# Nanobody design against a TonB-like protein from Altererythrobacter

Target sequence: MKNSIRKAISAFFVGSLMVVPALSQDIIVEPKRTTVNTFIENVSNDLDDQLRNVRMNSMSLYGGVAQVRFHVDEDGNPTDVWFYKKARDRQVNRIAVNAINRLEGIDLASIGYPEDTVIQANVVIATTRGQGDRLLKKLDRDEQARLAAAQPNDRVVLALMVQR

Starting nanobody, numbered sequentially along the chain: EVQLVESGGGLVQPGGSLRLSCAASGSISRFYAMAWYRQAPGKGRELVAGITYFGITYYADSVKGRFTISRDNAKNTLYLQMNSLRPEDTAVYYCAFSSLFNIRNLENGYWGQGTLVTVSS

The two are predicted to dock like this:
């Protein structure tokens, strides 16, 4: 029996001098915010890779933005995929959904987000650099307006952007 | 791995100007949202200004017309031009960078260590 360990623990409690300066503990706590940003970068990079793997017909591609929302199941797979806003170009919409459905290993629990968190993928497909810049500027305005209108009780939406 | 370093803080008289800078080091990421926050002694941290990759800005009401946020995307560097400074602008100023779109909340982004701005006679 570990009676000597119990005695040492009891004597330690008499001191009660384990108070750590709050400033030091505040600095240490910030790693969680870095973890969320790394999570978004990883999902964005994976989606970018999947976008490159979906075939497209460049002769009929007009380009556009698809805003696609999804949940992530306990196994890290996308579920309940739906459009927040469709692109006019149906090929853009197909490419976005196909790329999202190929994602795997998305771990919301690692960043402490609930299972009903919505991920919004803003998928930009452009035929020229100039078109891409115009699409991104419009998307930027629209998303900032959406975020400014968000209410405190609204469902959590983590929005990311990928461009092909 | 990404580290942000603020500079440009200091002591200035009321009505004076300062220019803050924030540079990222380490692995380079594309940051869509960048912002300045501040925290005065005994107060909570507040958003001062935010800017998107494409230059859409947000300003707190208390600084509109006096502060100008800008960024250099090629250098991953954020700036804050502070004019017509007041004693109530005295705070530690923090930069924050994020891959998320939200320029009104970068709590989950990368943060700098802060630079002190003191406005007093």
């Amino acid at each position: 029996m570990k009676n000597s360990i119990r005695k040492a623990i009891s004597a330690f409690f008499v001191g009660s001098l384990m108070v750590v300066p709050a400033l030091s503990q505040d600095i240490i706590v910030e790693p969680k915010r870095t973890t969320v940003n790394t999570f978004i970068e990883n999902v964005s990079n994976d989606l970018d890779d999947q976008l490159r793997n979906v075939r497209m017909n460049s002769m009929s591609l007009y380009g556009g933005v698809a805003q696609v929302r999804f949940h992530v199941d306990e196994d890290g797979n996308p579920t309940d995929v739906w459009f927040y806003k469709k692109a006019r170009d149906r090929q853009v919409n197909r490419i976005a959904v196909n790329a999202i459905n190929r994602l795997e290993g998305i771990d919301l629990a690692s960043i402490g987000y609930p299972e009903d968190t919505v991920i919004q993928a803003n998928v930009v497909i452009a035929t020229t650099r100039g078109q891409g810049d115009r699409l991104l500027k419009k998307l930027d305005r629209d998303e900032q307006a959406r975020l400014a209108a968000a209410q405190p009780n609204d469902r959590v939406v983590l929005a990311l952007m990928v461009q092909r | 791995e990404v580290q942000l370093v603020e500079s440009g803080g200091g002591l200035v008289q009321p009505g004076g100007s300062l220019r803050l800078s924030c540079a990222a080091s380490g692995s380079i990421s594309r940051f869509y949202a960048m912002a300045w926050y501040r925290q005065a002694p005994g107060k909570g941290r507040e958003l001062v200004a935010g800017i998107t990759y494409f230059g859409i800005t947000y300003y707190a009401d208390s600084v509109k017309g006096r502060f100008t946020i800008s960024r250099d995307n090629a250098k991953n560097t954020l700036y804050l031009q502070m004019n017509s400074l007041r004693p109530e602008d005295t705070a530690v100023y923090y930069c924050a960078f994020s891959s998320l779109f939200n320029i009104r909340n970068l709590e989950n982004g990368y943060w700098g260590q802060g630079t002190l701005v003191t406005v007093s006679s």

All structures and binding effects described here are computed predictions, not experimental measurements.

## S29R/I56H/F97L/S99T

This variant ranks level with the starting design, which remains the current lead. In CDR1, Arg29 trades serine's hydrogen bond to target Glu41 for one to Asn45 and a salt bridge with Asp48. His56 in CDR2 adds a hydrogen bond to target Asp140. In CDR3, Thr99 loses serine's bonds to target Asn37 and Glu41, and Leu97 makes no lasting contact. Gains and losses may cancel.

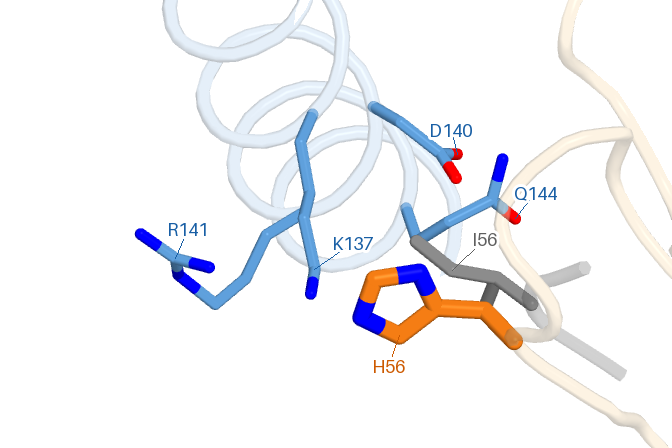
I56H near target Asp140, Arg141 and Gln144, with the old side chain in gray, the new one in orange and target residues in blue. These views use one predicted model apiece and draw its polar contacts as dashes; the text goes by what most predictions agree on, which may be fewer bonds.

## Y32F/I56F/E107T/N108E

Predicted affinity is essentially unchanged, and the current lead stays. Binder Phe32 rests against target Met161 as tyrosine did, suggesting that this contact needs no hydroxyl. Phe56 keeps only target Gln144 of isoleucine's partners. In CDR3, Thr107 loses a backbone hydrogen bond to target Arg33, while Glu108 preserves asparagine's contacts with Val36 and Tyr113. A new salt bridge from binder Arg30 to target Asp48 may offset the losses.

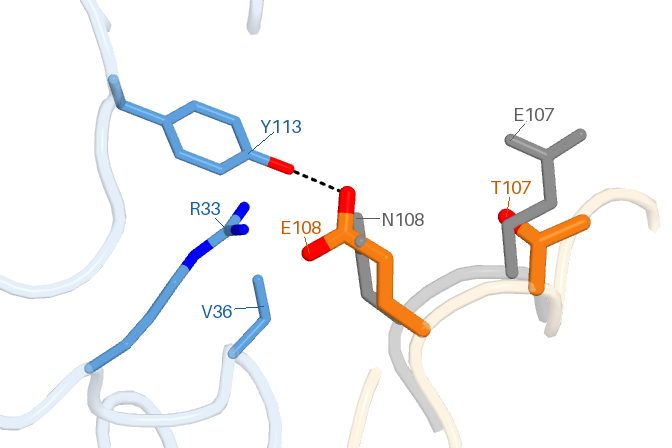
N108E and E107T with target Arg33, Val36 and Tyr113.

## I56D/S99V/I103A/N108S

The variant ranks far worse and is dropped. No reliable complex is predicted, so only the old contacts offer clues. Binder Asp56 would bring negative charge near target Asp140, and Val99 lacks the hydroxyl that bonded to target Glu41. Ala103 and Ser108 shorten side chains that lay against target Gln144 and Val36, respectively. Any of these could contribute.

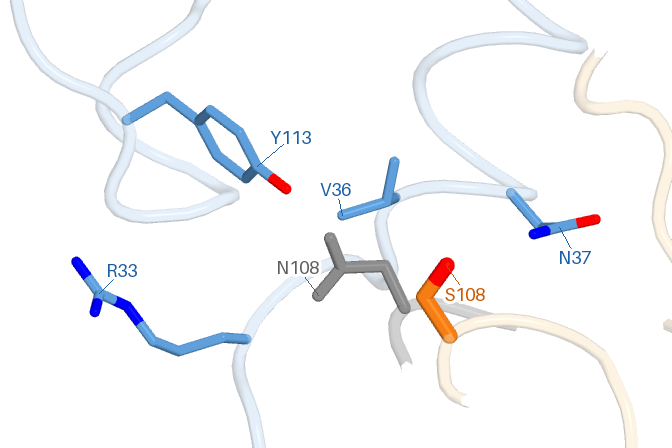
N108S with target Arg33, Val36, Asn37 and Tyr113.

## I56Y/F97Y/S99K/F101S

Computed binding goes down, leaving the current lead in place. Phe101 in CDR3 had nestled among target Leu139, Glu143 and Met161, whereas serine retains only the backbone hydrogen bond to Gln144. Binder Lys99 forms a salt bridge with target Glu41, Tyr56 loses touch with Asp140, and Tyr97 finds no stable partner. The nanobody also shifts position. Losing the ring at 101 plausibly costs more than the salt bridge returns.

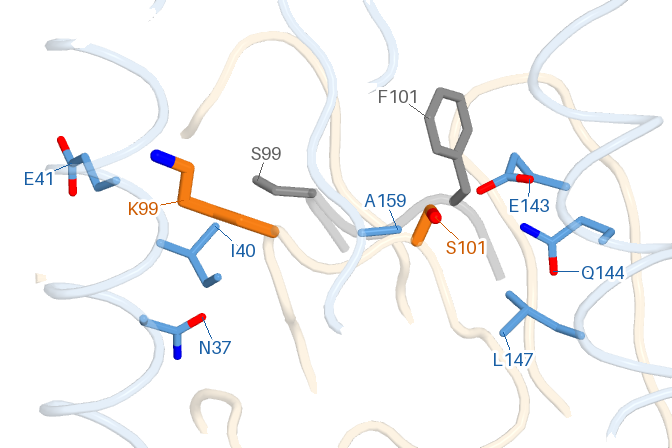
F101S and S99K with target Asn37, Glu41, Glu143 and Gln144.

## F54I/S98P/S99A/L100I

This combination underperforms badly in silico, yields no dependable binding mode and is set aside. It removes the CDR2 ring that covered target Leu136, Lys137 and Asp140, along with the hydroxyl of binder Ser99. Proline at 98 and a branched isoleucine at 100, where leucine met target Ile40, could also distort CDR3. The effects cannot be separated.

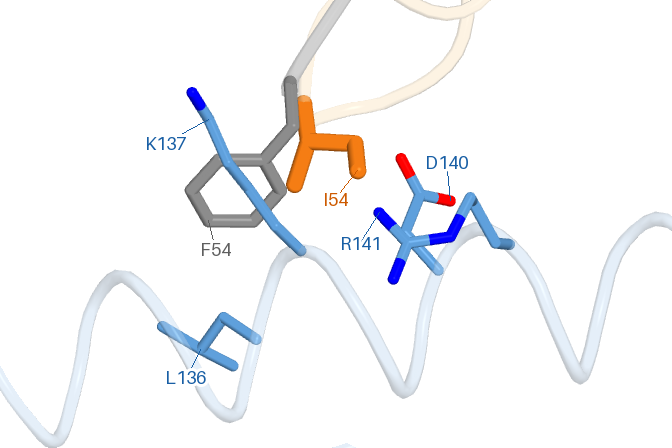
F54I beside target Leu136, Lys137 and Asp140, with the variant superimposed on the earlier design's pose.

## Y32L/L100I/N102D/G109K

Predicted affinity falls, so the starting design is kept. Binder Leu32 still meets target Met161, Ile100 reaches Ala159 as well as Ile40, and Lys109 gains a backbone hydrogen bond to Asn37. Binder Asp102 stays against target Leu147. The pose moves, but these largely preserved contacts do not explain the decline.

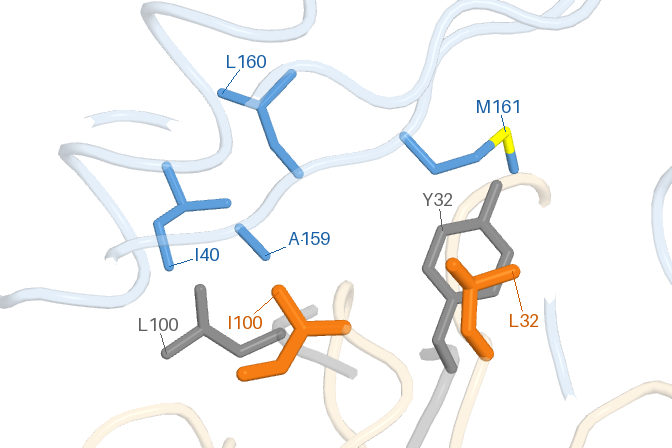
L100I and Y32L with target Ile40, Ala159 and Met161.

## S29T/Y32L/T52S/I103F

This variant outperforms the starting design in silico and becomes the current lead. Binder Leu32 keeps the contact with target Met161, a natural pairing of nonpolar side chains. Ser52 in CDR2 preserves threonine's hydrogen bond to target Asp140 with less bulk, and Phe103 takes isoleucine's place against Gln144. Binder Thr29 gives up the bond to target Glu41, while the neighboring Arg30 gains one to target Gln163. CDR1 may sit more comfortably, but no single mutation can be credited.

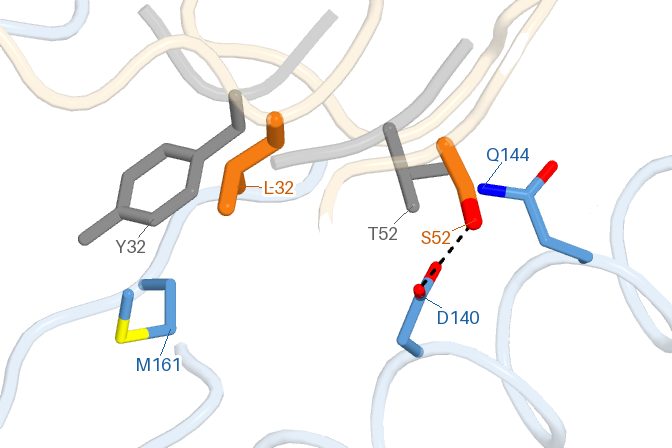
T52S and Y32L with target Asp140, Gln144 and Met161.

## S52W

Computed binding drops sharply, and the mutation is rejected. Binder Ser52 sat close to the target helix, bonding to Asp140 and touching Gln144. With tryptophan, no credible complex emerges. The indole lacks the hydroxyl and is probably too large for the space.

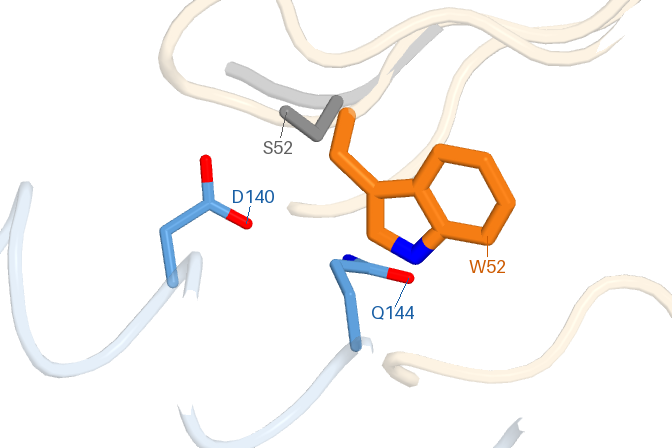
S52W near target Asp140 and Gln144, with the variant overlaid on the earlier design's pose.

## R30W/Y53I/F54I/F101P

The variant ranks far below the current lead and is not kept. Binder Trp30 retains the hydrogen bond to target Gln163, and both it and Ile53 lean on Leu136, which Ile54 leaves for Arg141. Binder Pro101 touches target Glu143 and Leu147 but abandons Leu139, Asp140 and Met161. The pose shifts, and binder Ile56 loses contacts too. The new nonpolar surfaces apparently cannot replace the two phenylalanines.

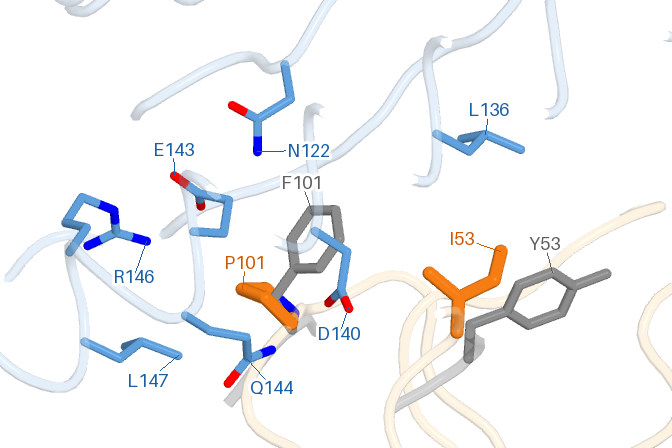
F101P and Y53I with target Leu136, Asp140, Glu143 and Leu147.

## F54Y

Predicted affinity holds steady, and the current lead keeps phenylalanine. Binder Tyr54 covers the same target residues, Leu136, Lys137 and Asp140, and maintains the backbone hydrogen bond to Asp140. The ring seems to do the work, with the hydroxyl tolerated but finding no partner.

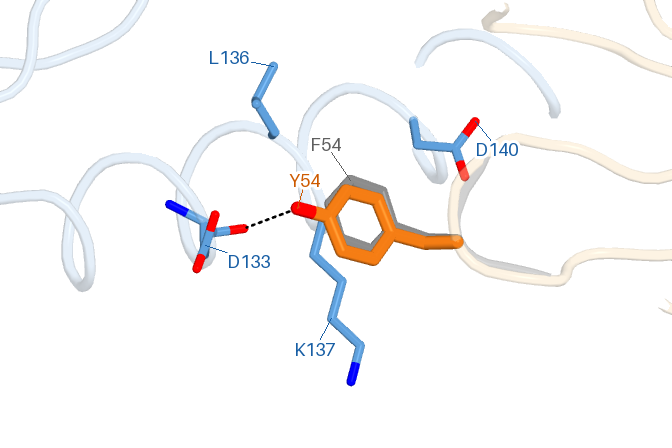
F54Y with target Leu136, Lys137 and Asp140, showing the old binder superimposed on the new pose.

## R30P/L100I/F101S/F103D

These mutations rank far worse and are discarded. The complex is too uncertain to read contacts from. Binder Pro30 cannot offer arginine's hydrogen bond to target Gln163, and Ile100 reshapes the side chain facing Ile40. Ser101 and Asp103 strip the rings from CDR3 beside target Met161 and Gln144, a likely but unisolated cause.

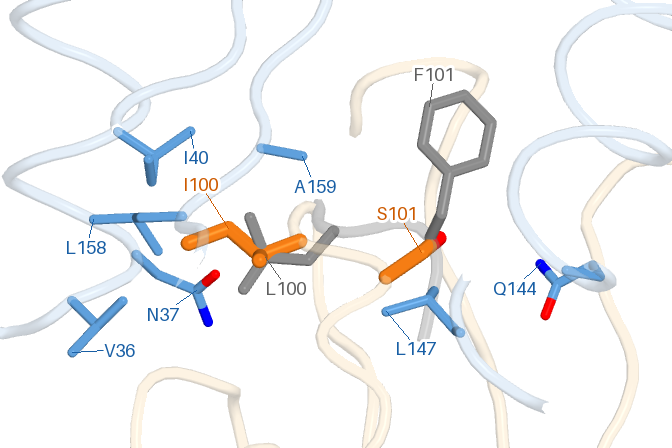
F101S and L100I near target Ile40, Gln144 and Leu147, with the variant placed on the earlier design's pose.

## N102R

Predicted affinity falls steeply, so Asn102 stays in CDR3. Arginine still lies against target Leu147, but hydrogen bonds vanish elsewhere, from binder Arg30 to target Gln163 and from binder Asn108 to target Tyr113. A long, charged side chain may unsettle the loop, though the local contact does not account for so large a loss.

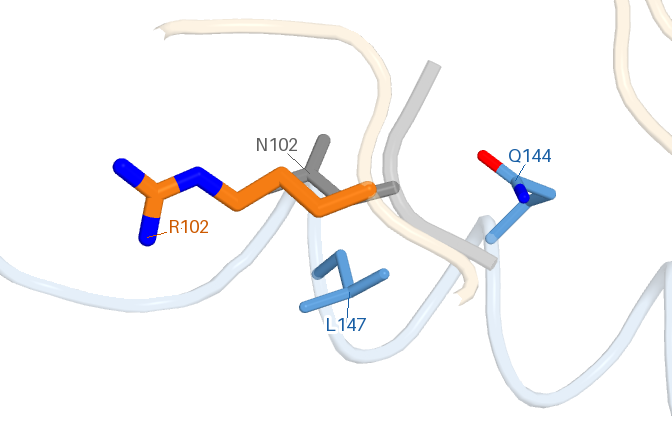
N102R with target Gln144 and Leu147.

## F101R

This mutation underperforms heavily in silico and is not adopted. Binder Arg101 forms a salt bridge with target Asp140 and still touches Leu139 and Glu143, but it loses Met161 and the pose shifts. Because the change is made alone, it shows that position 101 matters. Despite the acidic residues nearby, the site appears to prefer a nonpolar ring to a complementary charge.

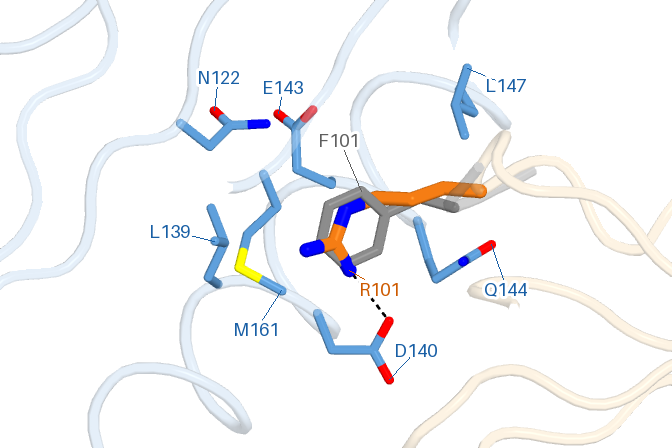
F101R with target Leu139, Asp140, Glu143 and Met161.

## L32W/F101Y/F103L/Y110L

Computed binding goes down, and the current lead stands. Binder Trp32 and Leu103 keep their respective contacts with target Met161 and Gln144. Tyr101 picks up target Ala159 but loses Leu139, Asp140 and the backbone bond to Gln144, perhaps because its hydroxyl fits poorly. At the end of CDR3, Leu110 only grazes target Asn37 and cannot make tyrosine's hydrogen bond to Glu41. Either loss could matter.

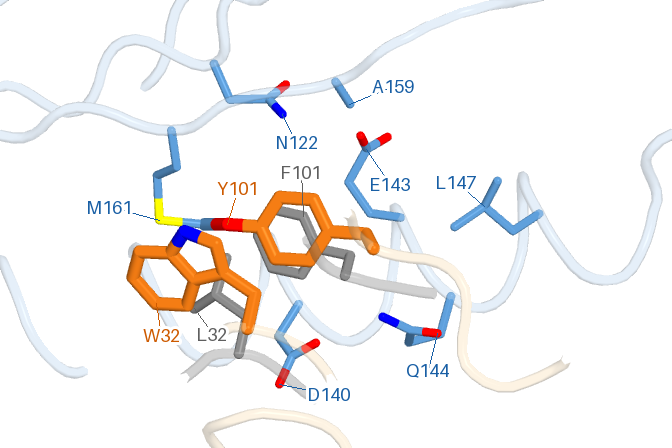
F101Y and L32W with target Glu143, Gln144, Ala159 and Met161.

## Y53W/I56V/S98N/L100I

The variant ranks much worse and goes no further. Binder Trp53 loses tyrosine's faint contact with target Asp140, and the shorter Val56 no longer reaches that residue. Binder Asn98 remains marginal at target Asn37, while Ile100 still meets Ile40. These modest changes leave the size of the drop unexplained.

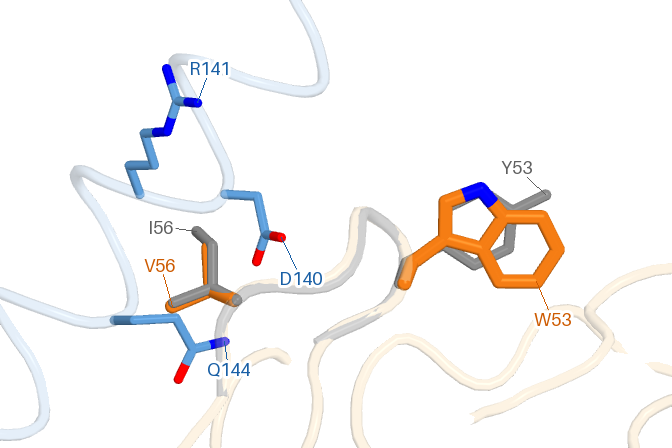
I56V and Y53W near target Asp140, Arg141 and Gln144, with the old binder overlaid on the new pose.

## F103I

Predicted affinity rises, making this variant the current lead. The mutation restores the starting residue in CDR3, and isoleucine lies against target Gln144 just as phenylalanine did. The contacts do not explain the gain, though a compact, branched side chain may fit the helix surface better. The earlier improvement therefore seems to have come from S29T/Y32L/T52S, in spite of I103F.

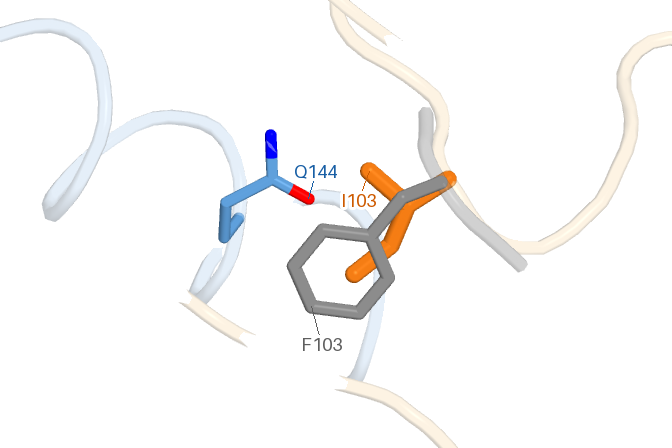
F103I with target Gln144.

## S52N

Computed binding goes down sharply, so serine is retained. Binder Asn52 still hydrogen-bonds to target Asp140 but loses Gln144. Nearby, binder Phe54 loses its backbone bond to Asp140, and Ile56 separates from target Asp140 and Arg141. As with tryptophan, extra bulk probably displaces CDR2, and keeping the local hydrogen bond is not enough.

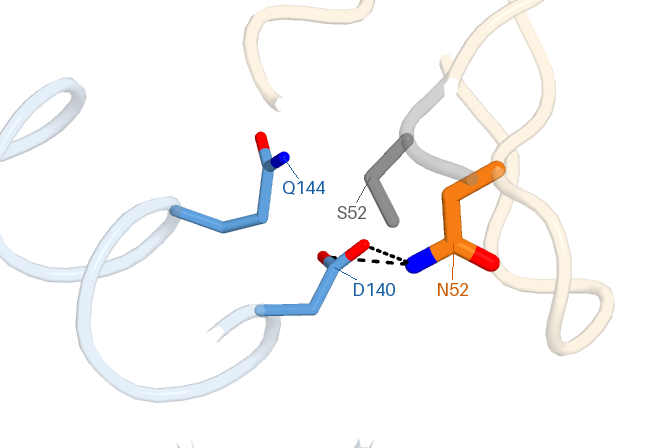
S52N with target Asp140 and Gln144.

## Y53H

Histidine underperforms tyrosine in silico, and the current lead is unchanged. Both only brush target Asp140, yet with histidine, binder Arg30 loses its contact with target Leu136 and its hydrogen bond to Gln163. Tyr53 in CDR2 may therefore act indirectly, by supporting the neighboring CDR1.

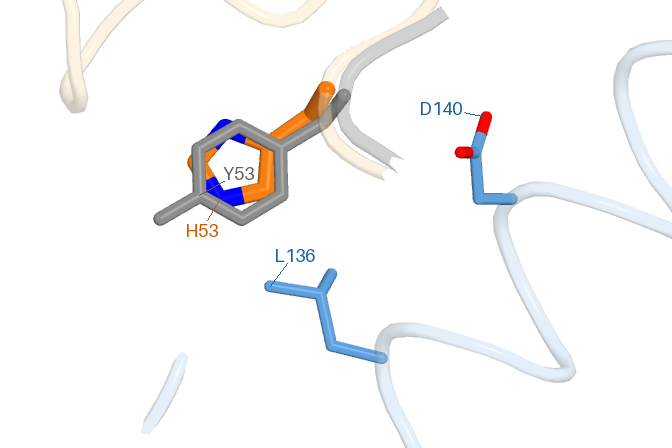
Y53H with target Leu136 and Asp140.

## The resulting design

The best design carries S29T/Y32L/T52S. It ranks far better than the starting nanobody, and its interface is predicted with confidence.

Final sequence: EVQLVESGGGLVQPGGSLRLSCAASGSITRFLAMAWYRQAPGKGRELVAGISYFGITYYADSVKGRFTISRDNAKNTLYLQMNSLRPEDTAVYYCAFSSLFNIRNLENGYWGQGTLVTVSS

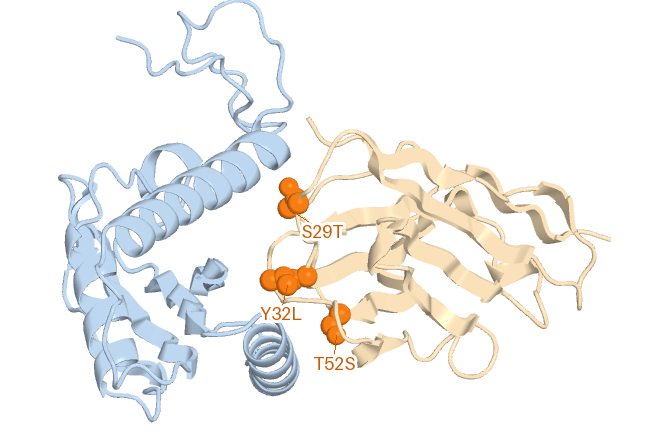
The whole final complex, with the target in pale blue, the binder in pale orange and side chains that differ from the start as orange spheres.

## What this target wants from a binder

The predictions favor a close fit along the target helix from Leu136 to Ala148. Binder Phe101 is central, bridging target Leu139 and Glu143 to the strand residue Met161, and every variant that replaces it ranks worse. In CDR2, the preference is for a small hydroxyl side chain at 52 to bond with target Asp140, tyrosine at 53, and phenylalanine or tyrosine at 54. Binder Ile56 covers target Asp140, Arg141 and Gln144, although variants with histidine or phenylalanine there hold level. In CDR3, asparagine is preferred to arginine at 102, and isoleucine to phenylalanine at 103.

Around this core, the best design places binder Leu32 against target Met161 and Arg30 in a hydrogen bond with target Gln163. Binder Leu100, Asn108 and Tyr110 engage the target helix bearing Val36, Asn37, Ile40 and Glu41. These roles are less certain because none is tested alone.

The predictions argue against bulk at binder position 52, arginine at 101 or 102, and histidine at 53. L100I and F54I also deserve caution, since they appear only in combinations that rank worse. No variant with a new salt bridge improves predicted affinity, so preserving the snug fit of the loops looks more promising than adding charge pairs.